# Swapping nanobody side chains against a YdhG-like domain

A methionine on a helix near the start of the target offers a greasy foothold among acidic and polar neighbours. The target is a YdhG-like domain-containing protein from Campylobacterota, possibly just one domain of it, and the binder is a 121-residue nanobody. All structures and outcomes here come from a structure prediction model, and real binding may differ.

Target sequence: MQFDKDMNSNQAELFLEVRDFIILQIEKQGLHVKEKFSENITSYFSEEYQSGFCYLITKDDYVHIGWFRGAKFYDKIDLLFGKGKTIRGQKVTILDEIQKEAISFYIKQTEILLIENDKIQKTKQLLKGK

Starting nanobody: QVQLVESGGGLVQAGGSLRLSCAASGFTNSSTVMWWYRQAPGKEREWVAAISLRGSRIWYADSVKGRFTISRDNAKNTVYLQMNSLKPEDTAVYYCNVKQRPGPTDLVDYWGQGTQVTVSA

Modelled complex:
């Protein structure tokens, strides 16, 4: 599992700091966080929306946050990188106030997108006549 | 300087129990996490368990979850690893570890000398 690699890495303590801050910020939105482990990533989901916020992975000298819906963010802080269809990356070398502000902001933007998607799915269910 | 001393290792039969201790000294404000790692012969060192400074956050590797319990006594600056239902695969030298980051790019690891755990079939 990727989590074991992260916990064995030189970035293990920074990984735990970033992990803990993400969980705290999601919980501040009134949500329950589910941590999902896979071979390639560790990811953070809302139980309420059954949908993910982001994933974490350690690199040689930083922690990488992959924001699943990052392509849709208004990135006023300008920390995101990547050219993919949906996912954007954030590089954390130290969890300072700028990185904390960015993470908090991206979590709020994710929640807005999750709420909008949840409304769309519920409308589709009603139109199908369940 | 930070000094860590492990104790409590030994020889035990499969299914048995041991309690490891890590006594820490030489610091007044510790890092946020204390770690147990282990290294079996011919293998890389691997994490086993970790506990936050106040004990409110605890992590276990999948291979030991449900069998091992980490705890700490801050009054004694000591971390414990209660190992139950031991298996031959748990045979290793067990190390406690503290990581400190005095600057943004500086990581300092403090390791104990290790304590041998041997689990016979």
């Amino acid at each position: 599992m990727q989590f074991d690699k992260d916990m064995n890495s030189n970035q293990a303590e920074l990984f735990l700091e970033v992990r803990d801050f993400i969980i705290l910020q999601i919980e501040k939105q009134g949500l329950h966080v589910k941590e999902k482990f896979s071979e390639n990533i560790t990811s953070y989901f809302s139980e309420e929306y059954q949908s993910g916020f982001c994933y974490l992975i350690t690199k040689d000298d930083y922690v990488h946050i992959g924001w699943f819906r990052g392509a849709k963010f208004y990135d006023k802080i300008d920390l995101l990188f990547g050219k993919g269809k949906t996912i954007r990356g954030q590089k954390v070398t130290i969890l300072d106030e700028i990185q904390k502000e960015a993470i908090s902001f991206y979590i709020k933007q994710t929640e807005i997108l999750l709420i909008e998607n949840d409304k769309i799915q519920k409308t589709k269910q009603l139109l199908k006549g369940k | 300087q930070v000094q860590l001393v492990e104790s409590g290792g030994g020889l035990v039969q499969a299914g048995g129990s041991l309690r490891l201790s890590c006594a820490a000294s030489g610091f007044t404000n510790s890092s946020t996490v204390m770690w147990w790692y282990r290294q079996a012969p011919g293998k890389e060192r691997e994490w086993v368990a970790a506990i936050s400074l106040r004990g409110s956050r605890i992590w276990y590797a999948d291979s030991v979850k449900g069998r091992f319990t980490i705890s700490r006594d801050n009054a004694k600056n000591t971390v414990y690893l209660q190992m139950n239902s031991l298996k031959p695969e748990d045979t290793a030298v067990y190390y406690c570890n503290v990581k400190q980051r005095p600057g943004p790019t500086d990581l300092v690891d403090y390791w104990g000398q290790g304590t041998q755990v041997t689990v016979s079939a």

Numbering runs sequentially along each chain and follows no antibody scheme. At the outset, binder W35, W47 and W59 surround target M7, while the binder's three variable loops, CDR1 to CDR3, reach nearby residues. Every swap is in the binder, and each mutant is built on and compared with the working design, the best so far.

## P104R

What is the predicted binding outcome of P104R?

Result: A large reduction. In the starting design, CDR3 residue P104 rests against target I94. With arginine there, the model cannot place the binder reliably. Trading a rigid, nonpolar ring for a flexible, charged chain may unsettle this version of the loop, but no new contacts are available to confirm that.

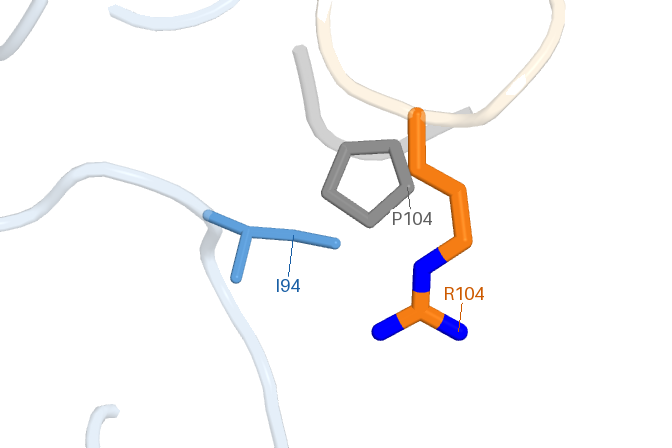
P104R near target I94, with the mutant laid onto the earlier pose; close-ups show old side chains gray, new ones orange and target residues blue. The close-ups each come from a single predicted structure, whose polar contacts are dashed; the text counts only contacts that most of the models share.

## L107A

Is L107A expected to strengthen or weaken the complex?

Result: It does neither. Shortening this CDR3 side chain removes its contact with target N10, while binder R101 gains a hydrogen bond to the backbone of target T93. The two changes may offset each other. The working design keeps its leucine.

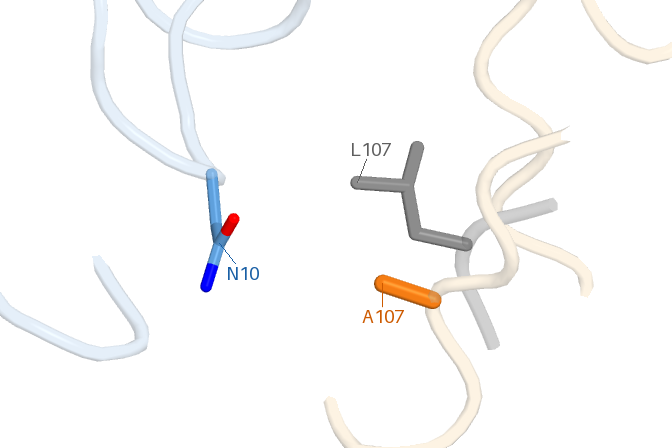
L107A beside target N10.

## T32V, V33I, W59D and P104M

Do these swaps sacrifice predicted binding strength?

Result: Yes, a great deal, and no dependable pose emerges. In CDR1, valine lacks the hydroxyl with which T32 bonds to target E13, and isoleucine adds bulk against E13 and L16. In CDR2, aspartate puts a charge where W59 covers target M7 and L16, a plausible liability. The proline touching target I94 also goes, so no single swap can be blamed.

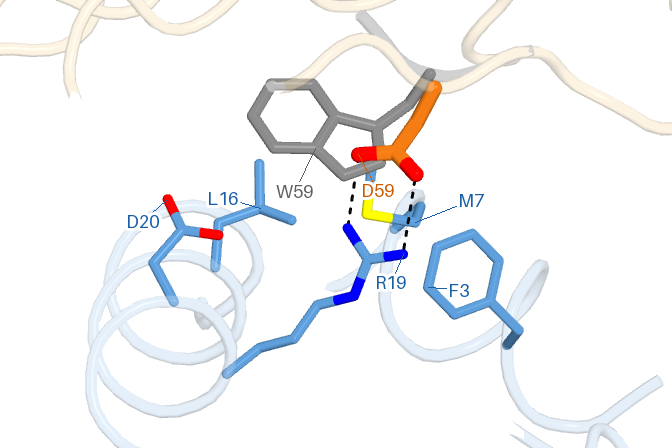
W59D among target F3, M7, L16, R19 and D20.

## V33Y, L53R, P104R and D109P

After these swaps, is the binder predicted to attach better than before?

Result: Yes, it attaches better, and this becomes the working design. Y33 keeps valine's contacts with target E13 and L16, and adds a backbone hydrogen bond to E13 and a hydrogen bond to D20. R53 in CDR2 and P109 in CDR3, like their predecessors, make no lasting contact. R104 only grazes target I94, where binder R101 now settles, and L107 loosens from target N10.

Tyrosine's longer reach is an attractive explanation, though it is not tested alone. Since P104R fares badly by itself, its effect evidently depends on the accompanying swaps.

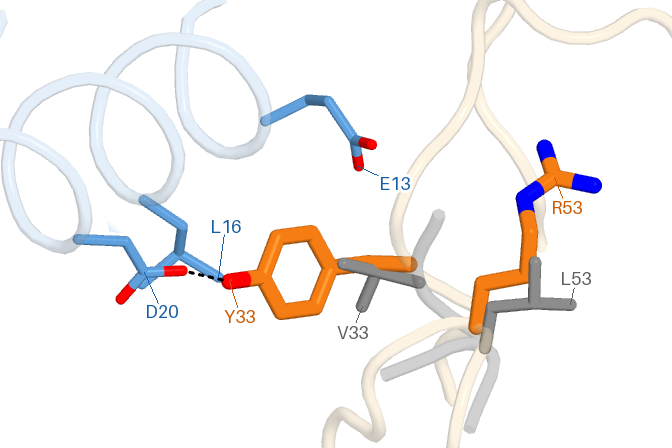
V33Y and L53R, with target E13, L16 and D20.

## T32S, W35H and R101K

Can this mutant out-bind the working design in the model?

Result: No, it falls far short, with no reliable placement. The swaps look mild, but all touch the interface. T32 hydrogen-bonds to target E13, R101 lies against I94, and W35 covers M7, A12 and L16 while also bonding to E13. Histidine's smaller, more polar ring may leave that patch poorly covered.

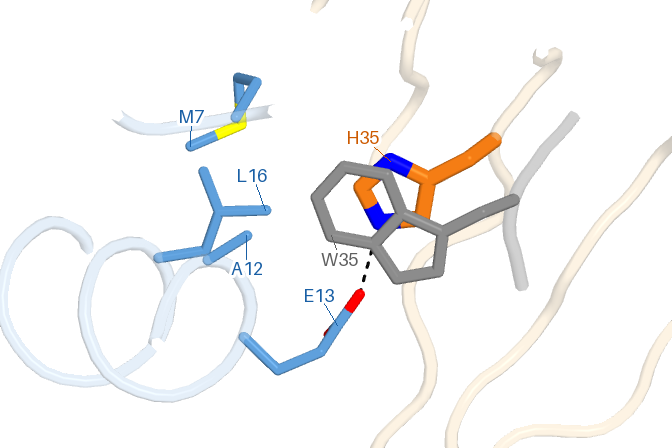
W35H facing target M7, A12, E13 and L16.

## R54S

Predicted gain, loss or no change from R54S?

Result: No change to speak of. Neither arginine nor serine at this CDR2 position keeps in touch with the target, which probably explains the tolerance. The working design retains R54.

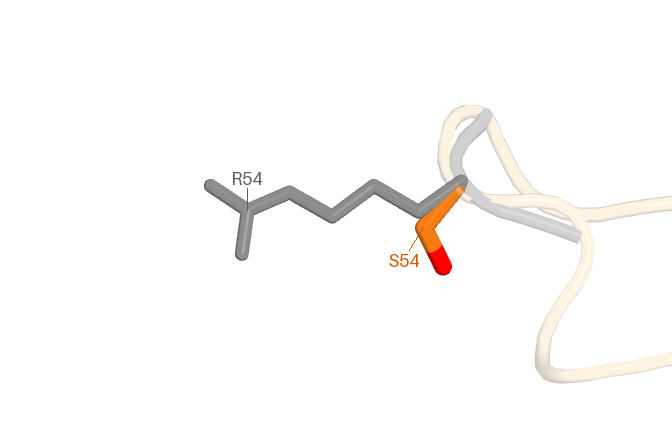
R54S, with no target residue close enough to draw.

## S30N, R57H, R101S and L107V

What binding outcome is expected from these swaps?

Result: A reduction. In CDR2, R57 forms a salt bridge with target D20, which the shorter, mostly neutral histidine only brushes. S101 loses arginine's contact with target I94. V107 gives up leucine's faint contacts, and CDR1 position 30 stays clear of the target. The two lost arginines are the likeliest causes.

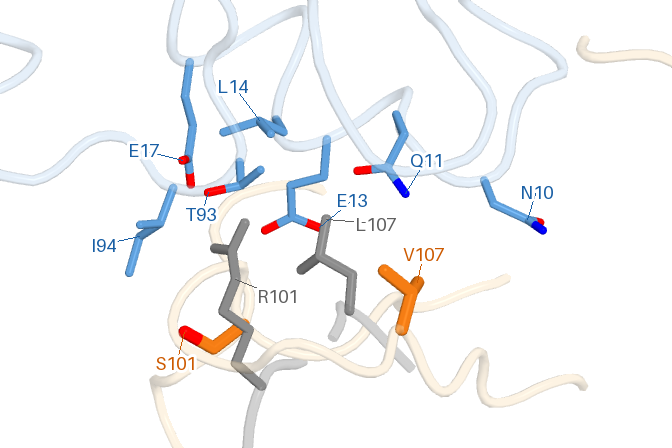
R101S and L107V, with target residues including N10, Q11, T93 and I94.

## T32E, Y33F, K99S and L107H

Do these swaps strengthen or weaken the modelled complex?

Result: They weaken it greatly. E32 loses threonine's hydrogen bonds to target E13 and brings a like charge near it, while S99 in CDR3 loses lysine's contact with the same glutamate. F33 still lies against E13 and L16 but drops tyrosine's hydrogen bonds. H107 finds no partner, and binder W35, W59 and R101 each lose a contact. Stripping E13 of its partners probably contributes.

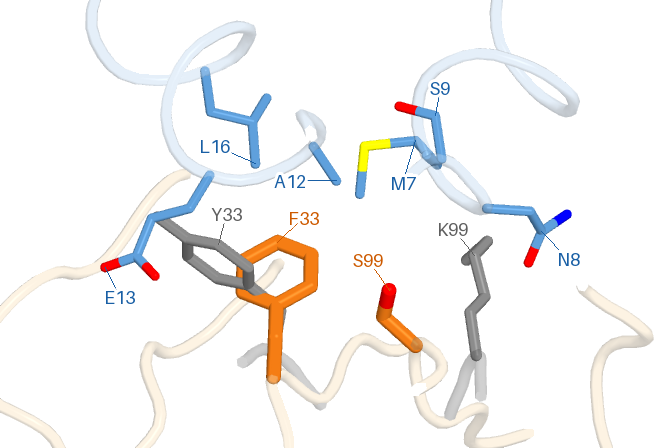
Y33F and K99S near target A12, E13 and L16, with the old binder laid onto the new pose.

## Y33S, A50G and W59L

Is binding strength expected to be sacrificed with these swaps?

Result: Yes, heavily, and the model finds no convincing pose. All three side chains shrink. Y33 spans target E13, L16 and D20, A50 in CDR2 skims M7, and W59 covers F3, M7, L16 and R19. Leucine is still hydrophobic, so the outcome suggests that this surface needs breadth as well, although the swaps cannot be separated.

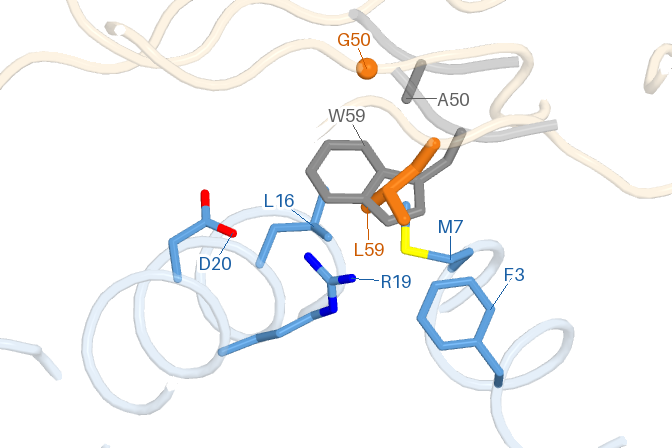
W59L and A50G beside target F3, M7, L16, R19 and D20.

## S31D, T32P, R101T and R104T

Does the binder attach better in the prediction after these swaps?

Result: No, far less well, with no trustworthy pose. Proline has neither the hydroxyl nor the backbone NH of T32, a hydrogen-bond partner of target E13. D31 places another negative charge near that glutamate, and two short threonines replace the arginines near target I94. Any of these could matter.

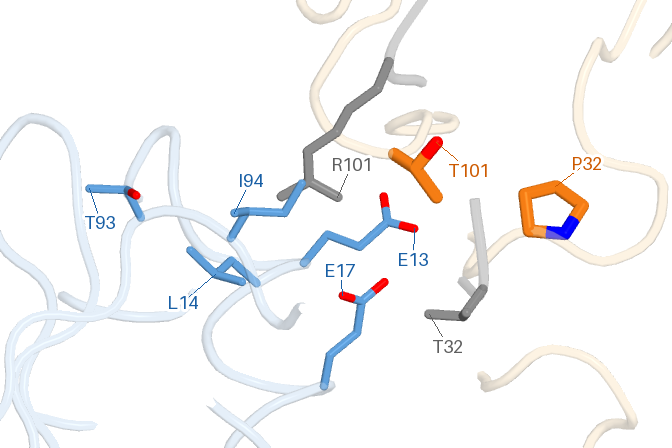
R101T and T32P, with target E13, L14, E17, T93 and I94.

## S31Q

Is the S31Q mutant predicted to out-bind the working design?

Result: No, it roughly ties and is not kept. Serine in CDR1 only grazes target E13, and glutamine makes no regular contact. Binder W35 gains contact with E13 and binder R53 forms a salt bridge with target E17, yet neither brings an overall advantage.

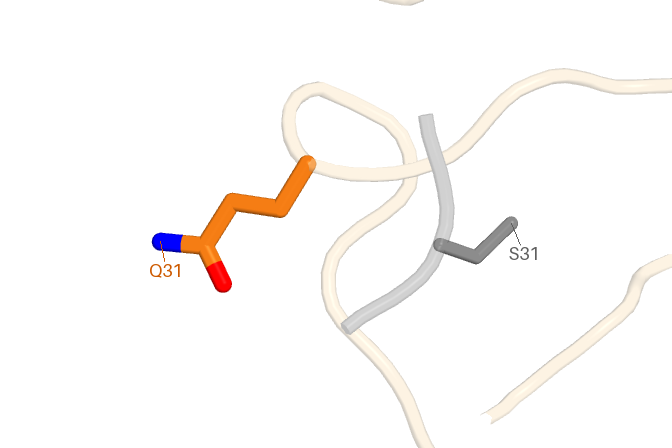
S31Q, with the old binder laid onto the new pose and no target residue near enough to draw.

## L107V

Gain, loss or no change in predicted binding from L107V?

Result: A gain, and V107 joins the working design. Leucine merely skims target N10, E13 and L14, whereas valine sits against N10. Elsewhere in CDR3, R101 hydrogen-bonds to target Q11, R104 forms a salt bridge with D96, and T105 meets T93. The compact, branched valine may let the loop seat better.

Binder Y33 loses its hydrogen bonds to E13 and D20, so those appear dispensable. The earlier loss involving L107V probably stems from its companion swaps.

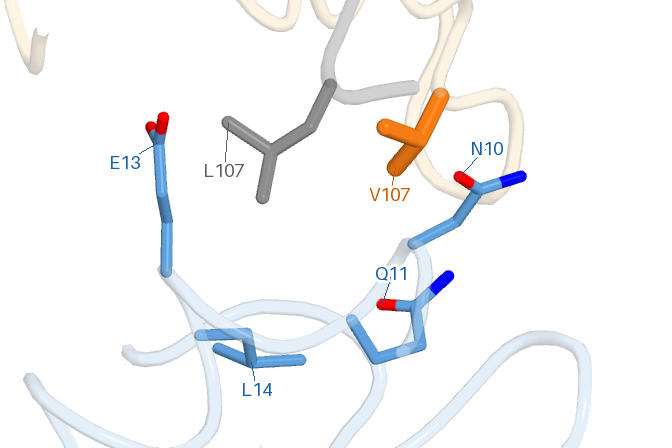
L107V among target N10, Q11, E13 and L14.

## Y33L, K99T, R104Y and V107P

What is the computed binding outcome of these swaps?

Result: A large reduction, leaving no credible pose. Leucine removes the aromatic ring over target E13 and L16, and threonine removes a positive charge near E13. Y104 cannot form a salt bridge with target D96, and proline constrains the backbone beside target N10. Their separate effects are unknown.

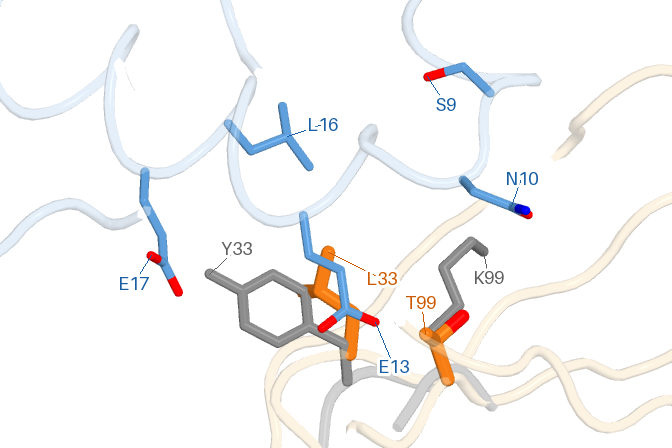
Y33L and K99T near target N10, E13 and L16, with the mutant laid onto the earlier pose.

## R57K, G103T and D106L

Are these swaps predicted to strengthen or weaken the complex?

Result: They weaken it. K57 preserves the salt bridge with target D20, and CDR3 positions 103 and 106 have no stable contact before or after. Binder Y33, Y37 and R45 gain contacts, but the links from binder W47, R101 and R104 to target D4, Q11 and D96 disappear. Replacing flexible glycine and charged aspartate may reshape CDR3.

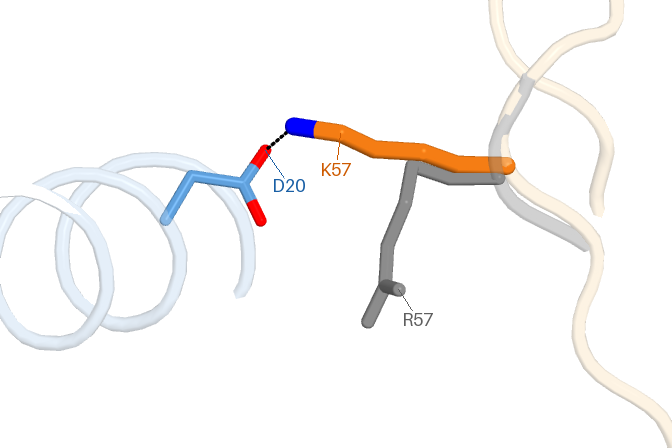
R57K at target D20, with the old binder laid onto the new pose.

## Y33F, W35I, R101S and V107F

Do these swaps sacrifice binding strength in the model?

Result: Yes, severely. F33 keeps its contacts with target E13 and L16, but I35 only brushes M7 and A12, where tryptophan also reaches E13 and L16. S101 loses the hydrogen bonds to target Q11 and T93, and bulky F107 fails to settle on N10. Binder W59, R104 and T105 lose contacts too, suggesting that both the helix and the loops are held less well.

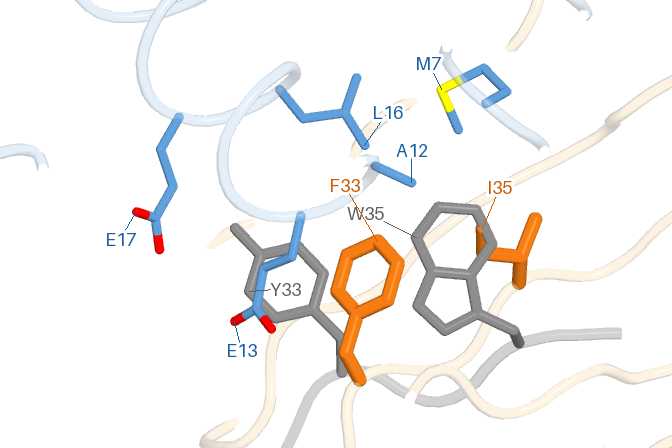
W35I and Y33F against target M7, A12, E13, L16 and E17.

## Y33F, R101F, R104L and V107L

Is the binder expected to attach better after these swaps?

Result: No, much less well, and its pose moves. F33 again keeps its contacts, but nonpolar F101 and L104 cannot reproduce the arginines' bonds to target Q11, T93 and D96. L107 only skims target N10 and Q11, while binder W47 and T105 slip off N8 and T93. Greasy side chains seem poorly suited to these polar target loops.

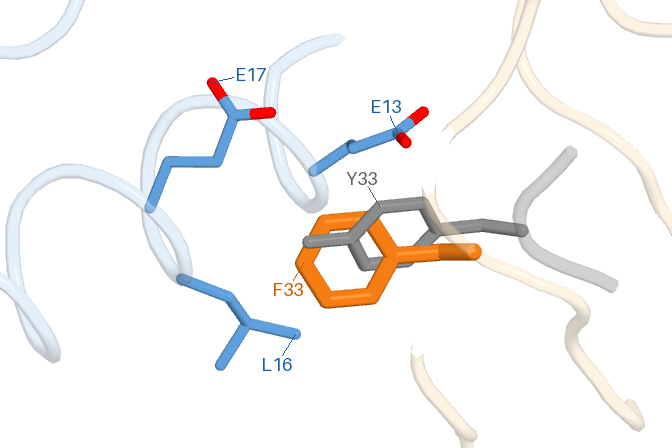
Y33F beside target E13, L16 and E17.

## S31K, R101M and T105I

Can this mutant out-bind the working design, as modelled?

Result: No, it falls short. Position 31 stays out of contact. Methionine is long like arginine but loses its hydrogen bonds to target Q11 and T93. I105 leaves T93, and binder R104 parts from target D96. New contacts from binder Y33 and K99 to target E17 and A12 apparently cannot make up for the looser CDR3.

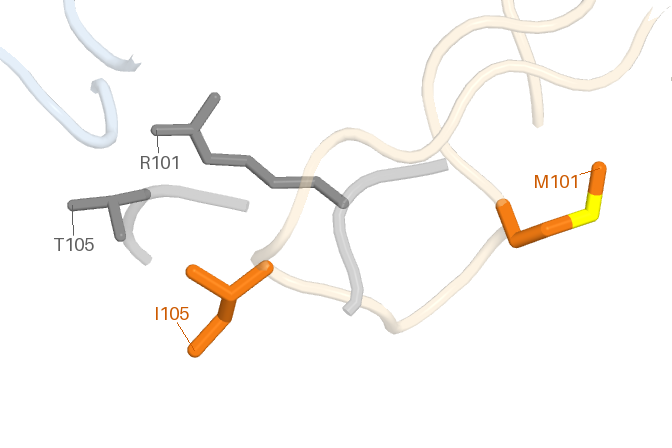
R101M and T105I, with the old binder laid onto the new pose and no target residue close enough to draw.

## S52N, R54S and R57K

Is a gain, a loss or no change predicted from these swaps?

Result: A gain, and all three CDR2 swaps are kept. Positions 52 and 54 remain out of contact, and K57 holds the salt bridge with target D20 while lying less closely against it. Binder W59 gains contacts with target F3 and R19, though binder R101 loses its bond to Q11. CDR2 may sit better, but the contacts do not reveal which swap is responsible.

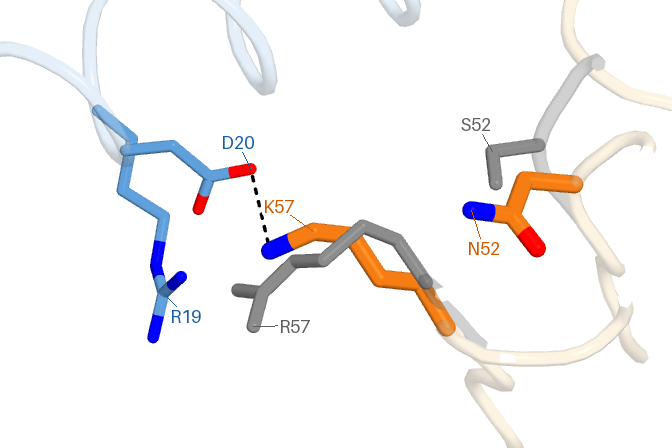
R57K and S52N near target R19 and D20.

## What this target wants from a binder

The best design carries V33Y, S52N, L53R, R54S, R57K, P104R, L107V and D109P. It is predicted to bind far better than the start, with a confidently modelled interface.

Final nanobody: QVQLVESGGGLVQAGGSLRLSCAASGFTNSSTYMWWYRQAPGKEREWVAAINRSGSKIWYADSVKGRFTISRDNAKNTVYLQMNSLKPEDTAVYYCNVKQRPGRTDVVPYWGQGTQVTVSA

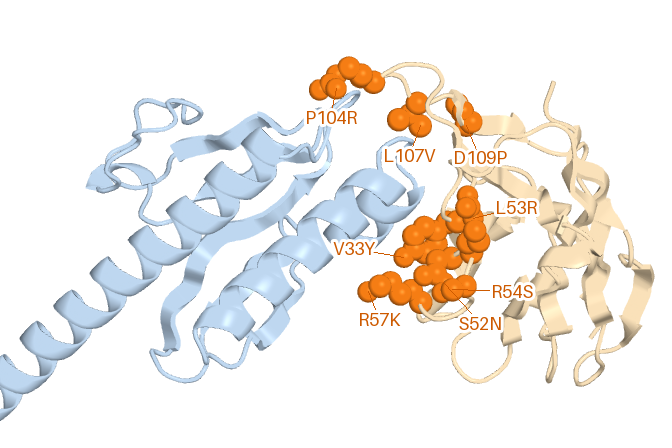
The final complex, with the target pale blue, the binder pale orange and side chains that differ from the start as orange spheres.

The predictions favor broad aromatic cover for target F3, M7, A12 and L16, shared among binder Y33, W35, W47 and W59. Framework residues also supply hydrogen bonds, from Y37 to the backbone of target M7 and from W47 to D4 and N8, though neither is ever swapped.

For the target's acidic residues, they favor hydrogen-bond donors and positive charges: binder T32, W35 and K99 at E13, lysine or arginine at 57 for D20, and R104 for D96, given a suitable surrounding loop. Compact V107 suits target N10, with P109 alongside, and T105 meets T93. Binder R101 is not a firm contact in the final model, but every mutant replacing it fares worse.

The predictions argue against shrinking the aromatics, placing acids near target E13 or M7, and making CDR3's polar contacts greasy. Most of this evidence comes from combined swaps, so it supports these patterns more firmly than any single substitution.